# TusB minibinder: the interface, position by position

## Sequences and site

The target is TusB, a subunit of a bacterial sulfurtransferase complex. The binder is an 80-residue helical minibinder.

Target sequence: MLHTVNKSPFIFKNFESCARVAKAEDPIMLYEDGVYAAMKGTAVEALMKEMIAKHPVFAIRADVKARGIVEKILEGVKLCDYDCFVDLVTQHKIYAWASGFLVGLPNMLWFAVRPVFPPP

Starting binder sequence: SLKERILKLGKENTPKSTKALKQILKNAMMEFFREKRIYEEIMNKGDFSEEDRKRAEEIQIKLKEIGNHMSLLIEILQKR

Predicted structure:
């Protein structure tokens, strides 16, 4: 199972929920604001270190770079480009830790996109 | 169409067709996340206009289409 997390741990519990449920050796992919879960000095640092010990943990390099946190990523987190991401999504069933509509097959929930709501 | 190209390559189950399918998937993922970033920027605006709503709806349709292509590609590639 490839678990994907795109929500910041500063606001949302998605990473913490993923950490509770993921089985040992399940790969974890952090993208968008989810890359903050891999940063040094956060409230989730101890939990992330536990996850790194049990799981391959990846963060999308472009998202880390865009947020200016390259030098702040915990040792043991693997920076992943899109070639790496392609390999992961082709080798594993995907579980997305997100809200909103998901893109993918019924058995392959990938990426959350926030729905457009009618204005009041 | 891109779907027709994916299906044609999907039938060929060779190292060459696998490499081509992976390249198509990589390109689709890059486009998906680029469009998703634009979408999220619109949806996070404080002053959300009717024009912004129309743009967001158009991008959402595009994201669903790209996602359908990615799902087909992943399904084919996971069987190899």

Nothing here is measured in a lab: a structure prediction model supplies both the structures and the interface score behind each call.

The site on the target has two main parts. One is a helix running from Tyr82 to Thr90, which shows aromatic and greasy side chains (Tyr82, Phe85, Val86, Val89) alongside two acids, Asp83 and Asp87. The other is the loop from Trp110 to the proline-rich tail, with Arg114 and Val116 near its middle. Tyr31 and Glu32 sit in a separate loop nearby.

The binder covers this with two helices. In the starting design, helix 2 lays Lys22, Leu25, Lys26, Met29, Met30 and Phe33 along the target helix, then Lys36, Tyr39, Met43 and Asn44 toward the target's loops. Helix 3 adds Arg53 and Glu57 near the tail and Ile74, Leu77 and Gln78 near Val89 and Thr90. This starting design serves as the template.

## The end of helix 3 and the middle of helix 2

The first mutant carries phenylalanine in place of Gln78, near the end of helix 3. The Gln78 side chain hydrogen-bonds to the backbone of the target's Val89 and His92 and rests against Thr90. The phenylalanine mutant should bind about as well as the template, by prediction, so the template stays. Phe78 now lies against the target's His92 and Lys93, while the neighboring Lys79 gains a backbone hydrogen bond to Thr90. The new contacts plausibly make up for the lost polar ones.

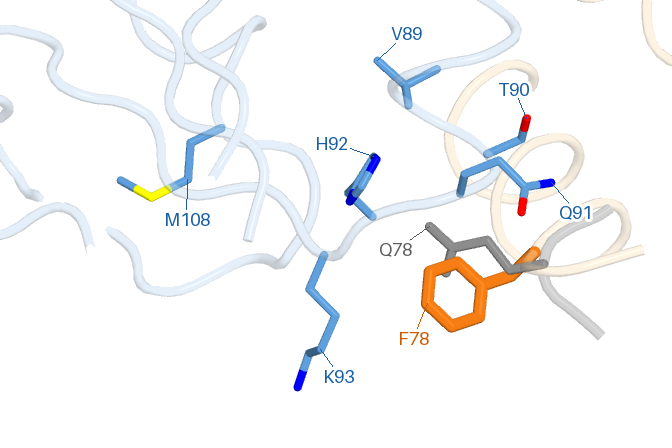
Close-up of phenylalanine in place of Gln78, near the target's Val89, Thr90, His92 and Lys93, with the old side chain gray, the new one orange and the target's residues blue. Here and below, any dashes link polar atoms that lie close in one sampled model; only those that persist from model to model count as bonds in the text.

The next mutant has two substitutions: tyrosine in place of Lys36 and arginine in place of Glu57. Lys36 forms a salt bridge with the target's Glu32 and touches Val113; Glu57 sits against Val116. The pair is evaluated for its effect on binding, and the predicted call is strongly unfavorable. The template is unchanged. Tyr36 still touches Glu32 and Val113 and hydrogen-bonds to the backbone of Ala112, and Arg57 bonds to the backbone of Pro118. One likely factor is the lost positive charge opposite Glu32, but the two substitutions are not separated.

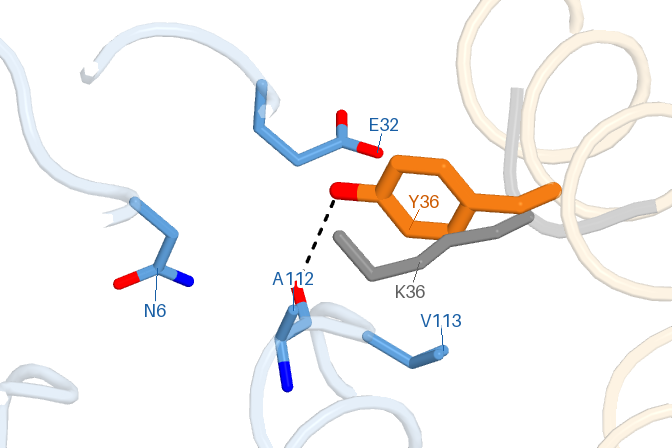
Close-up of tyrosine in place of Lys36, near the target's Glu32, Ala112 and Val113.

Asparagine in place of Ser71 changes a small polar residue on helix 3 that touches the target's Gly104. The asparagine variant is predicted to be no gain and no loss, and the template stays as it is. Asn71 touches Asn107 instead. One small polar contact replaces another, which fits the flat result.

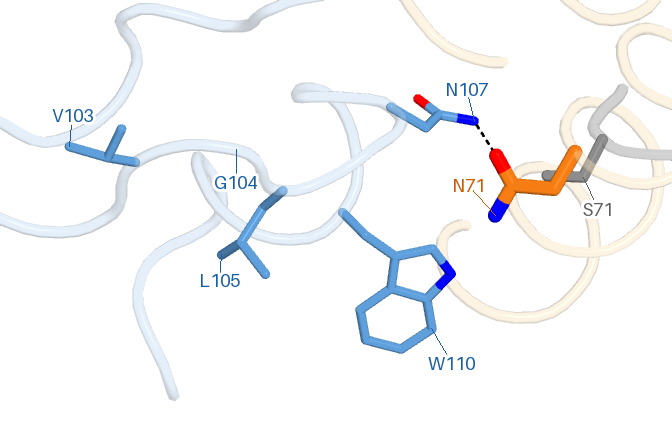
Close-up of asparagine in place of Ser71, near the target's Gly104, Leu105 and Asn107.

## The aromatic pocket and Glu32

Tyrosine in place of Phe33 adds one hydroxyl group to a ring on helix 2 that sits among the target's Tyr31, Tyr82 and Phe85. The tyrosine mutant should bind less avidly than the template, according to the model, and is not carried forward. The pose shifts: Tyr33 keeps Tyr31 and Tyr82 but trades Phe85 for Phe111, and Met43 loses its contact with Val116. The added polarity probably suits this greasy, aromatic pocket less well than a plain ring.

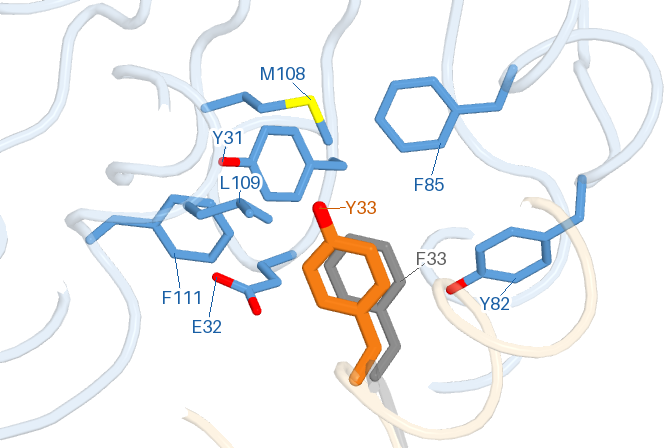
Close-up of tyrosine in place of Phe33, near the target's Tyr31, Tyr82, Phe85 and Phe111.

Another double mutant puts arginine in place of Lys36 and alanine in place of Leu63. Lys36 holds its salt bridge with the target's Glu32, while Leu63, on helix 3, has no steady contact with the target. Evaluated for binding, the pair gets an unfavorable predicted call, and the template stands. Arg36 keeps the salt bridge and adds a hydrogen bond to the backbone of Ala112, while Met43 loses its backbone bond to Arg114. Charge is conserved at position 36, so charge alone cannot account for the drop. Trimming Leu63 to alanine removes greasy bulk and may contribute, but nothing isolates it.

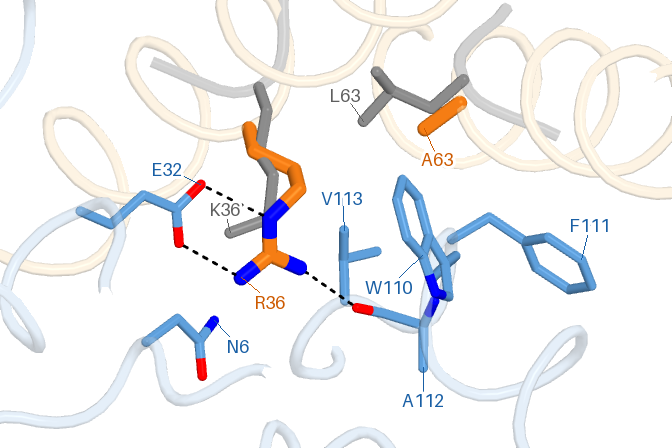
Close-up of the mutant with arginine in place of Lys36 and alanine in place of Leu63, near the target's Glu32, Ala112 and Val113.

## The outer face of helix 3 and the Val86 patch

Two conservative substitutions come together here: arginine in place of Lys64 and aspartate in place of Glu75. Neither original residue has a steady contact with the target. The double variant is no gain, no loss by prediction, and the template does not change. Arg64 now touches the target's Val103, and Asp75 still touches nothing on the target. Both substitutions preserve charge at positions outside the main contact area, which probably explains the small effect.

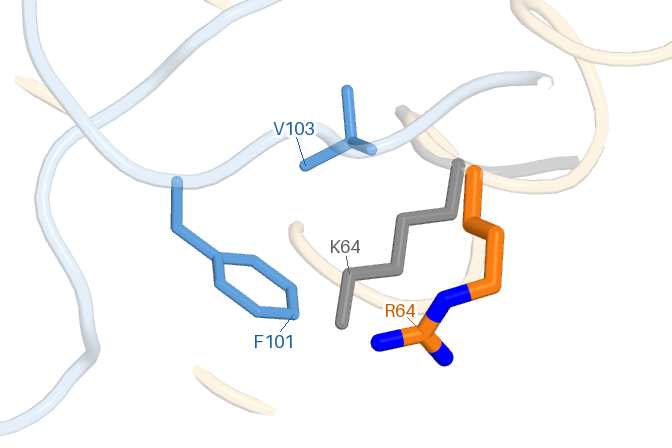
Close-up of arginine in place of Lys64, near the target's Phe101 and Val103.

Phenylalanine in place of Leu25 enlarges a helix 2 residue that rests on the target's Val86. This mutant should bind far less avidly than the template, the model predicts, and it is set aside. Phe25 touches more of the target than leucine does: Val86, Val89, Thr90 and Trp110. The contacts therefore do not explain the loss. The ring may simply be too bulky for the space leucine fills.

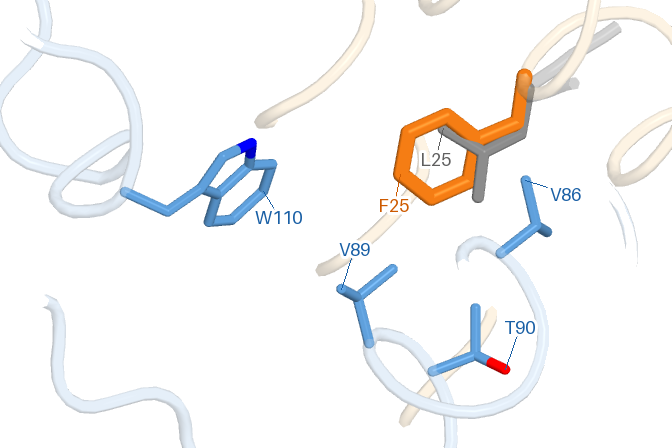
Close-up of phenylalanine in place of Leu25, near the target's Val86, Val89, Thr90 and Trp110.

The next mutant pairs methionine in place of Gly67 with aspartate in place of Gln78. Gly67 has no steady contact with the target; Gln78 makes the hydrogen bonds to the backbone of Val89 and His92 described above. The computed call on binding is strongly unfavorable, and the template stays. The pose shifts. Asp78 forms a salt bridge with the target's Arg114, Met67 only grazes Leu109, and Ile74 loses Val89. The new salt bridge evidently does not compensate, though the contacts cannot say which substitution does the harm.

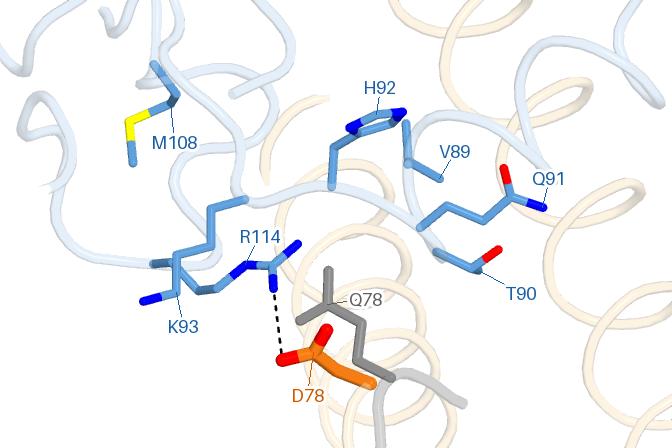
Close-up of aspartate in place of Gln78, near the target's Val89, Thr90, His92 and Arg114.

## Arg114, Val86 and Trp110

Leucine in place of Met43 falls near the end of helix 2. The Met43 backbone hydrogen-bonds to the target's Arg114, and its side chain packs against Arg114 and Val116. The leucine variant is a keeper, with better predicted binding, and it becomes the new template. Leu43 packs against Arg114 in a shifted pose, without the backbone bond, and Met29 gains Val89. Since the residue itself makes fewer contacts, they do not readily explain the gain.

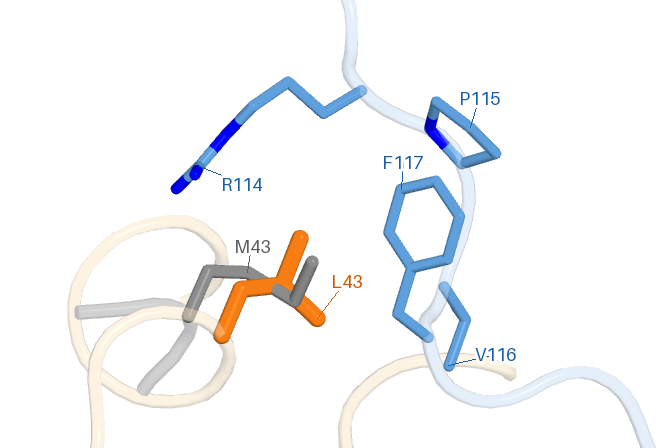
Close-up of leucine in place of Met43, near the target's Arg114, Pro115 and Val116.

On this template, methionine in place of Leu25 revisits the residue resting on the target's Val86, this time with a flexible, unbranched side chain. The methionine mutant should bind less avidly than the template, by prediction, so Leu25 stays. Met25 keeps Val86 and reaches Trp110; elsewhere Ala56 loses Val116. As with phenylalanine, extra reach toward Trp110 brings no predicted benefit, which suggests that leucine's compact shape matters here.

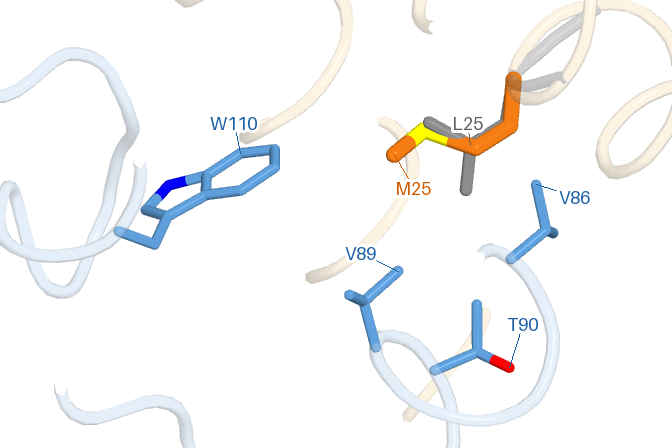
Close-up of methionine in place of Leu25, near the target's Val86, Val89, Thr90 and Trp110.

Valine in place of Met70 shortens a helix 3 side chain that has no steady contact with the target. Its effect on binding is called unfavorable by the model, and the template keeps Met70. Val70 touches Leu109, but Met29 loses Val89, Ala56 loses Val116, and the binder's Glu40 loses its salt bridge with Arg114. The shorter side chain may fill the space between binder and target less well.

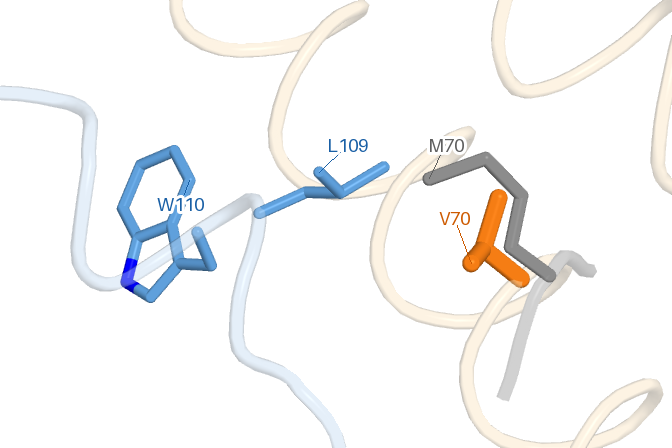
Close-up of valine in place of Met70, near the target's Leu109 and Trp110.

## The loop from Phe111 to Pro118

Two substitutions arrive together: tyrosine in place of Phe32 on helix 2 and lysine in place of Gln60 on helix 3. Phe32 only grazes the target's Val113, and Gln60 has slight contact with Arg114, Pro115 and Val116. The double variant is a keeper, predicted to bind better, and both substitutions enter the template alongside Leu43. Tyr32 packs against Phe111 and hydrogen-bonds to its backbone, while Lys60 remains a marginal contact. Tyrosine's mix of ring and hydroxyl offers a plausible reason, but the pair is never split.

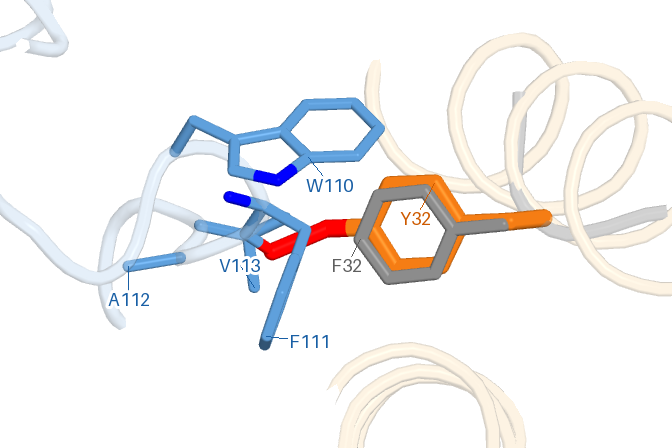
Close-up of tyrosine in place of Phe32, near the target's Trp110, Phe111, Ala112 and Val113.

Tyrosine in place of Phe48 alters the loop between the helices, where Phe48 packs against the target's Val116 and Pro118. The tyrosine mutant should bind about as well as the template, on the model's estimate, and Phe48 is retained. Tyr48 hydrogen-bonds to the backbone of Phe117 in place of that packing. A polar contact appears to offset a greasy one.

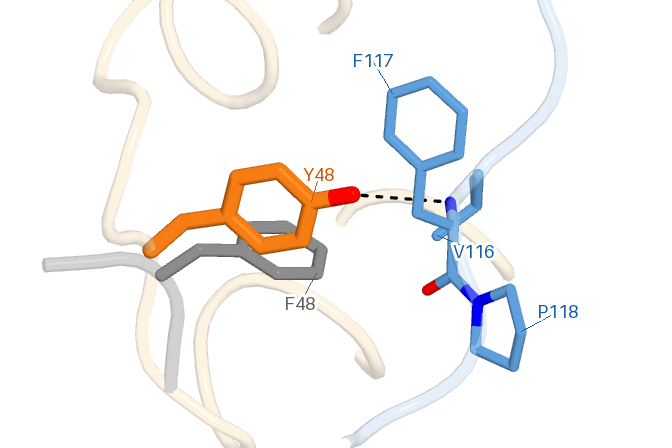
Close-up of tyrosine in place of Phe48, near the target's Val116, Phe117 and Pro118.

## The acidic edge of the target helix

Glycine in place of Lys22 strips the side chain from a residue near the start of helix 2. Lys22 packs against the target's Val86 and forms a salt bridge with Asp87. The predicted call on binding is unfavorable, and Lys22 stays in the template. Gly22 barely reaches Val86 and has no charge to offer Asp87, the likeliest reason for the drop.

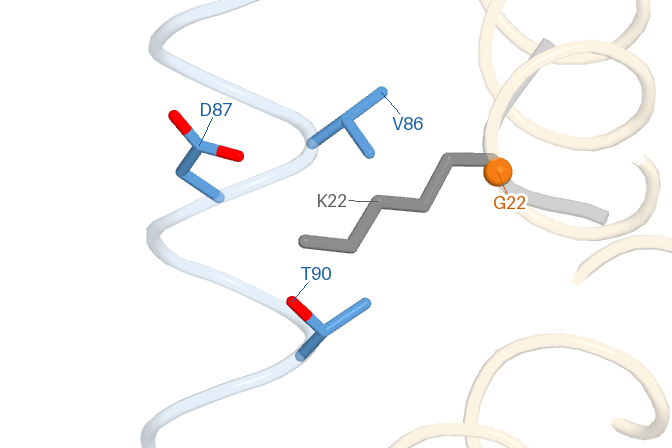
Close-up of glycine in place of Lys22, near the target's Val86 and Asp87.

A related mutant has threonine in place of Lys22 and arginine in place of Lys26. Lys22 has the contacts just described; Lys26 packs against the target's Asp83 and pairs with its charge. The double variant is a drop, with worse predicted binding, and the template holds. Arg26 keeps both interactions with Asp83, whereas Thr22 loses the salt bridge with Asp87 and barely touches Val86. The missing charge at position 22 is again the likelier cause, though arginine's share is untested.

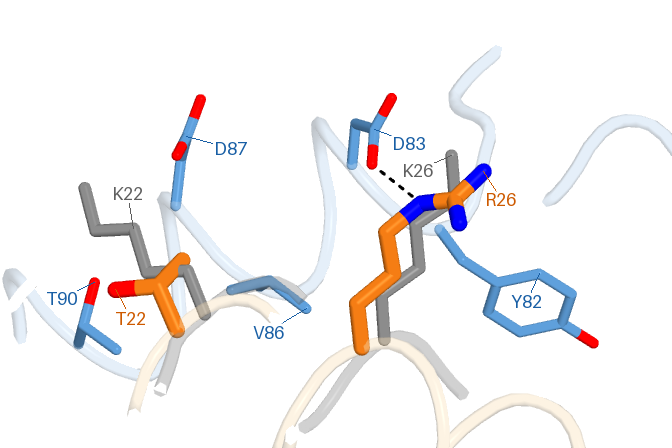
Close-up of threonine in place of Lys22 and arginine in place of Lys26, near the target's Asp83, Val86 and Asp87.

Another pair sets histidine in place of Lys26 and tyrosine in place of Gln78. Lys26 makes its salt bridge with the target's Asp83, and Gln78 its hydrogen bonds to the backbone of Val89 and His92. This mutant should bind less avidly than the template, the model predicts, and neither substitution is kept. His26 touches Tyr82 and Asp83 without the salt bridge, and Tyr78 lies against His92 and Lys93. Weaker charge pairing at Asp83 is a reasonable suspect, but the pair is not separated.

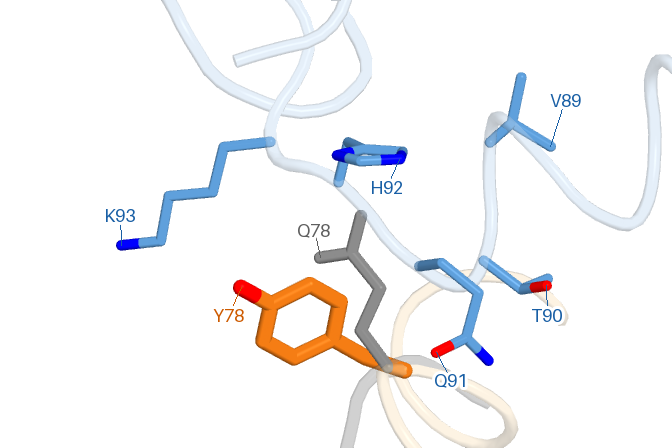
Close-up of tyrosine in place of Gln78, near the target's Val89, Thr90, His92 and Lys93.

## The final design

The best design carries leucine at 43, tyrosine at 32 and lysine at 60. It is predicted to bind far better than the starting design, and its modelled interface is confident.

Final binder sequence: SLKERILKLGKENTPKSTKALKQILKNAMMEYFREKRIYEEILNKGDFSEEDRKRAEEIKIKLKEIGNHMSLLIEILQKR

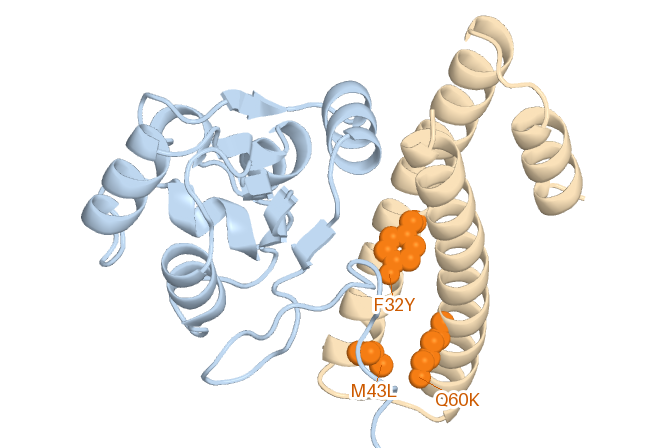
The whole final complex, with the target pale blue, the binder pale orange and the side chains that differ from the start shown as orange spheres.

## What this target wants from a binder

The predictions favor a helix 2 that matches the target helix in both grease and charge. Position 25 calls for leucine: phenylalanine and methionine are both predicted to do worse despite touching more. Position 33 calls for a plain aromatic ring, since a hydroxyl there is predicted to cost binding.

Lysine at 22 is favored opposite Asp87, with losses predicted for both glycine and threonine, the latter tried only in a pair. Lysine at 26 suits Asp83, although its replacements were also only tried in pairs. Lysine at 36 looks worth keeping near Glu32, but arginine preserves that salt bridge in a losing pair, so charge may not be the whole story.

Toward the target's loop, leucine is favored at 43 near Arg114. Tyrosine at 32, with its contacts to Phe111, is promising, but its credit is shared with lysine at 60. Methionine at 70 is preferred to the shorter valine, while phenylalanine and tyrosine look interchangeable at 48 in the model.

Position 78 is predicted to tolerate phenylalanine in the starting design. Aspartate there appears only in a strongly losing pair, so it is a doubtful choice. The broader caution is to avoid giving up a lysine that faces an acid, and not to assume that a larger side chain with more contacts will raise predicted binding.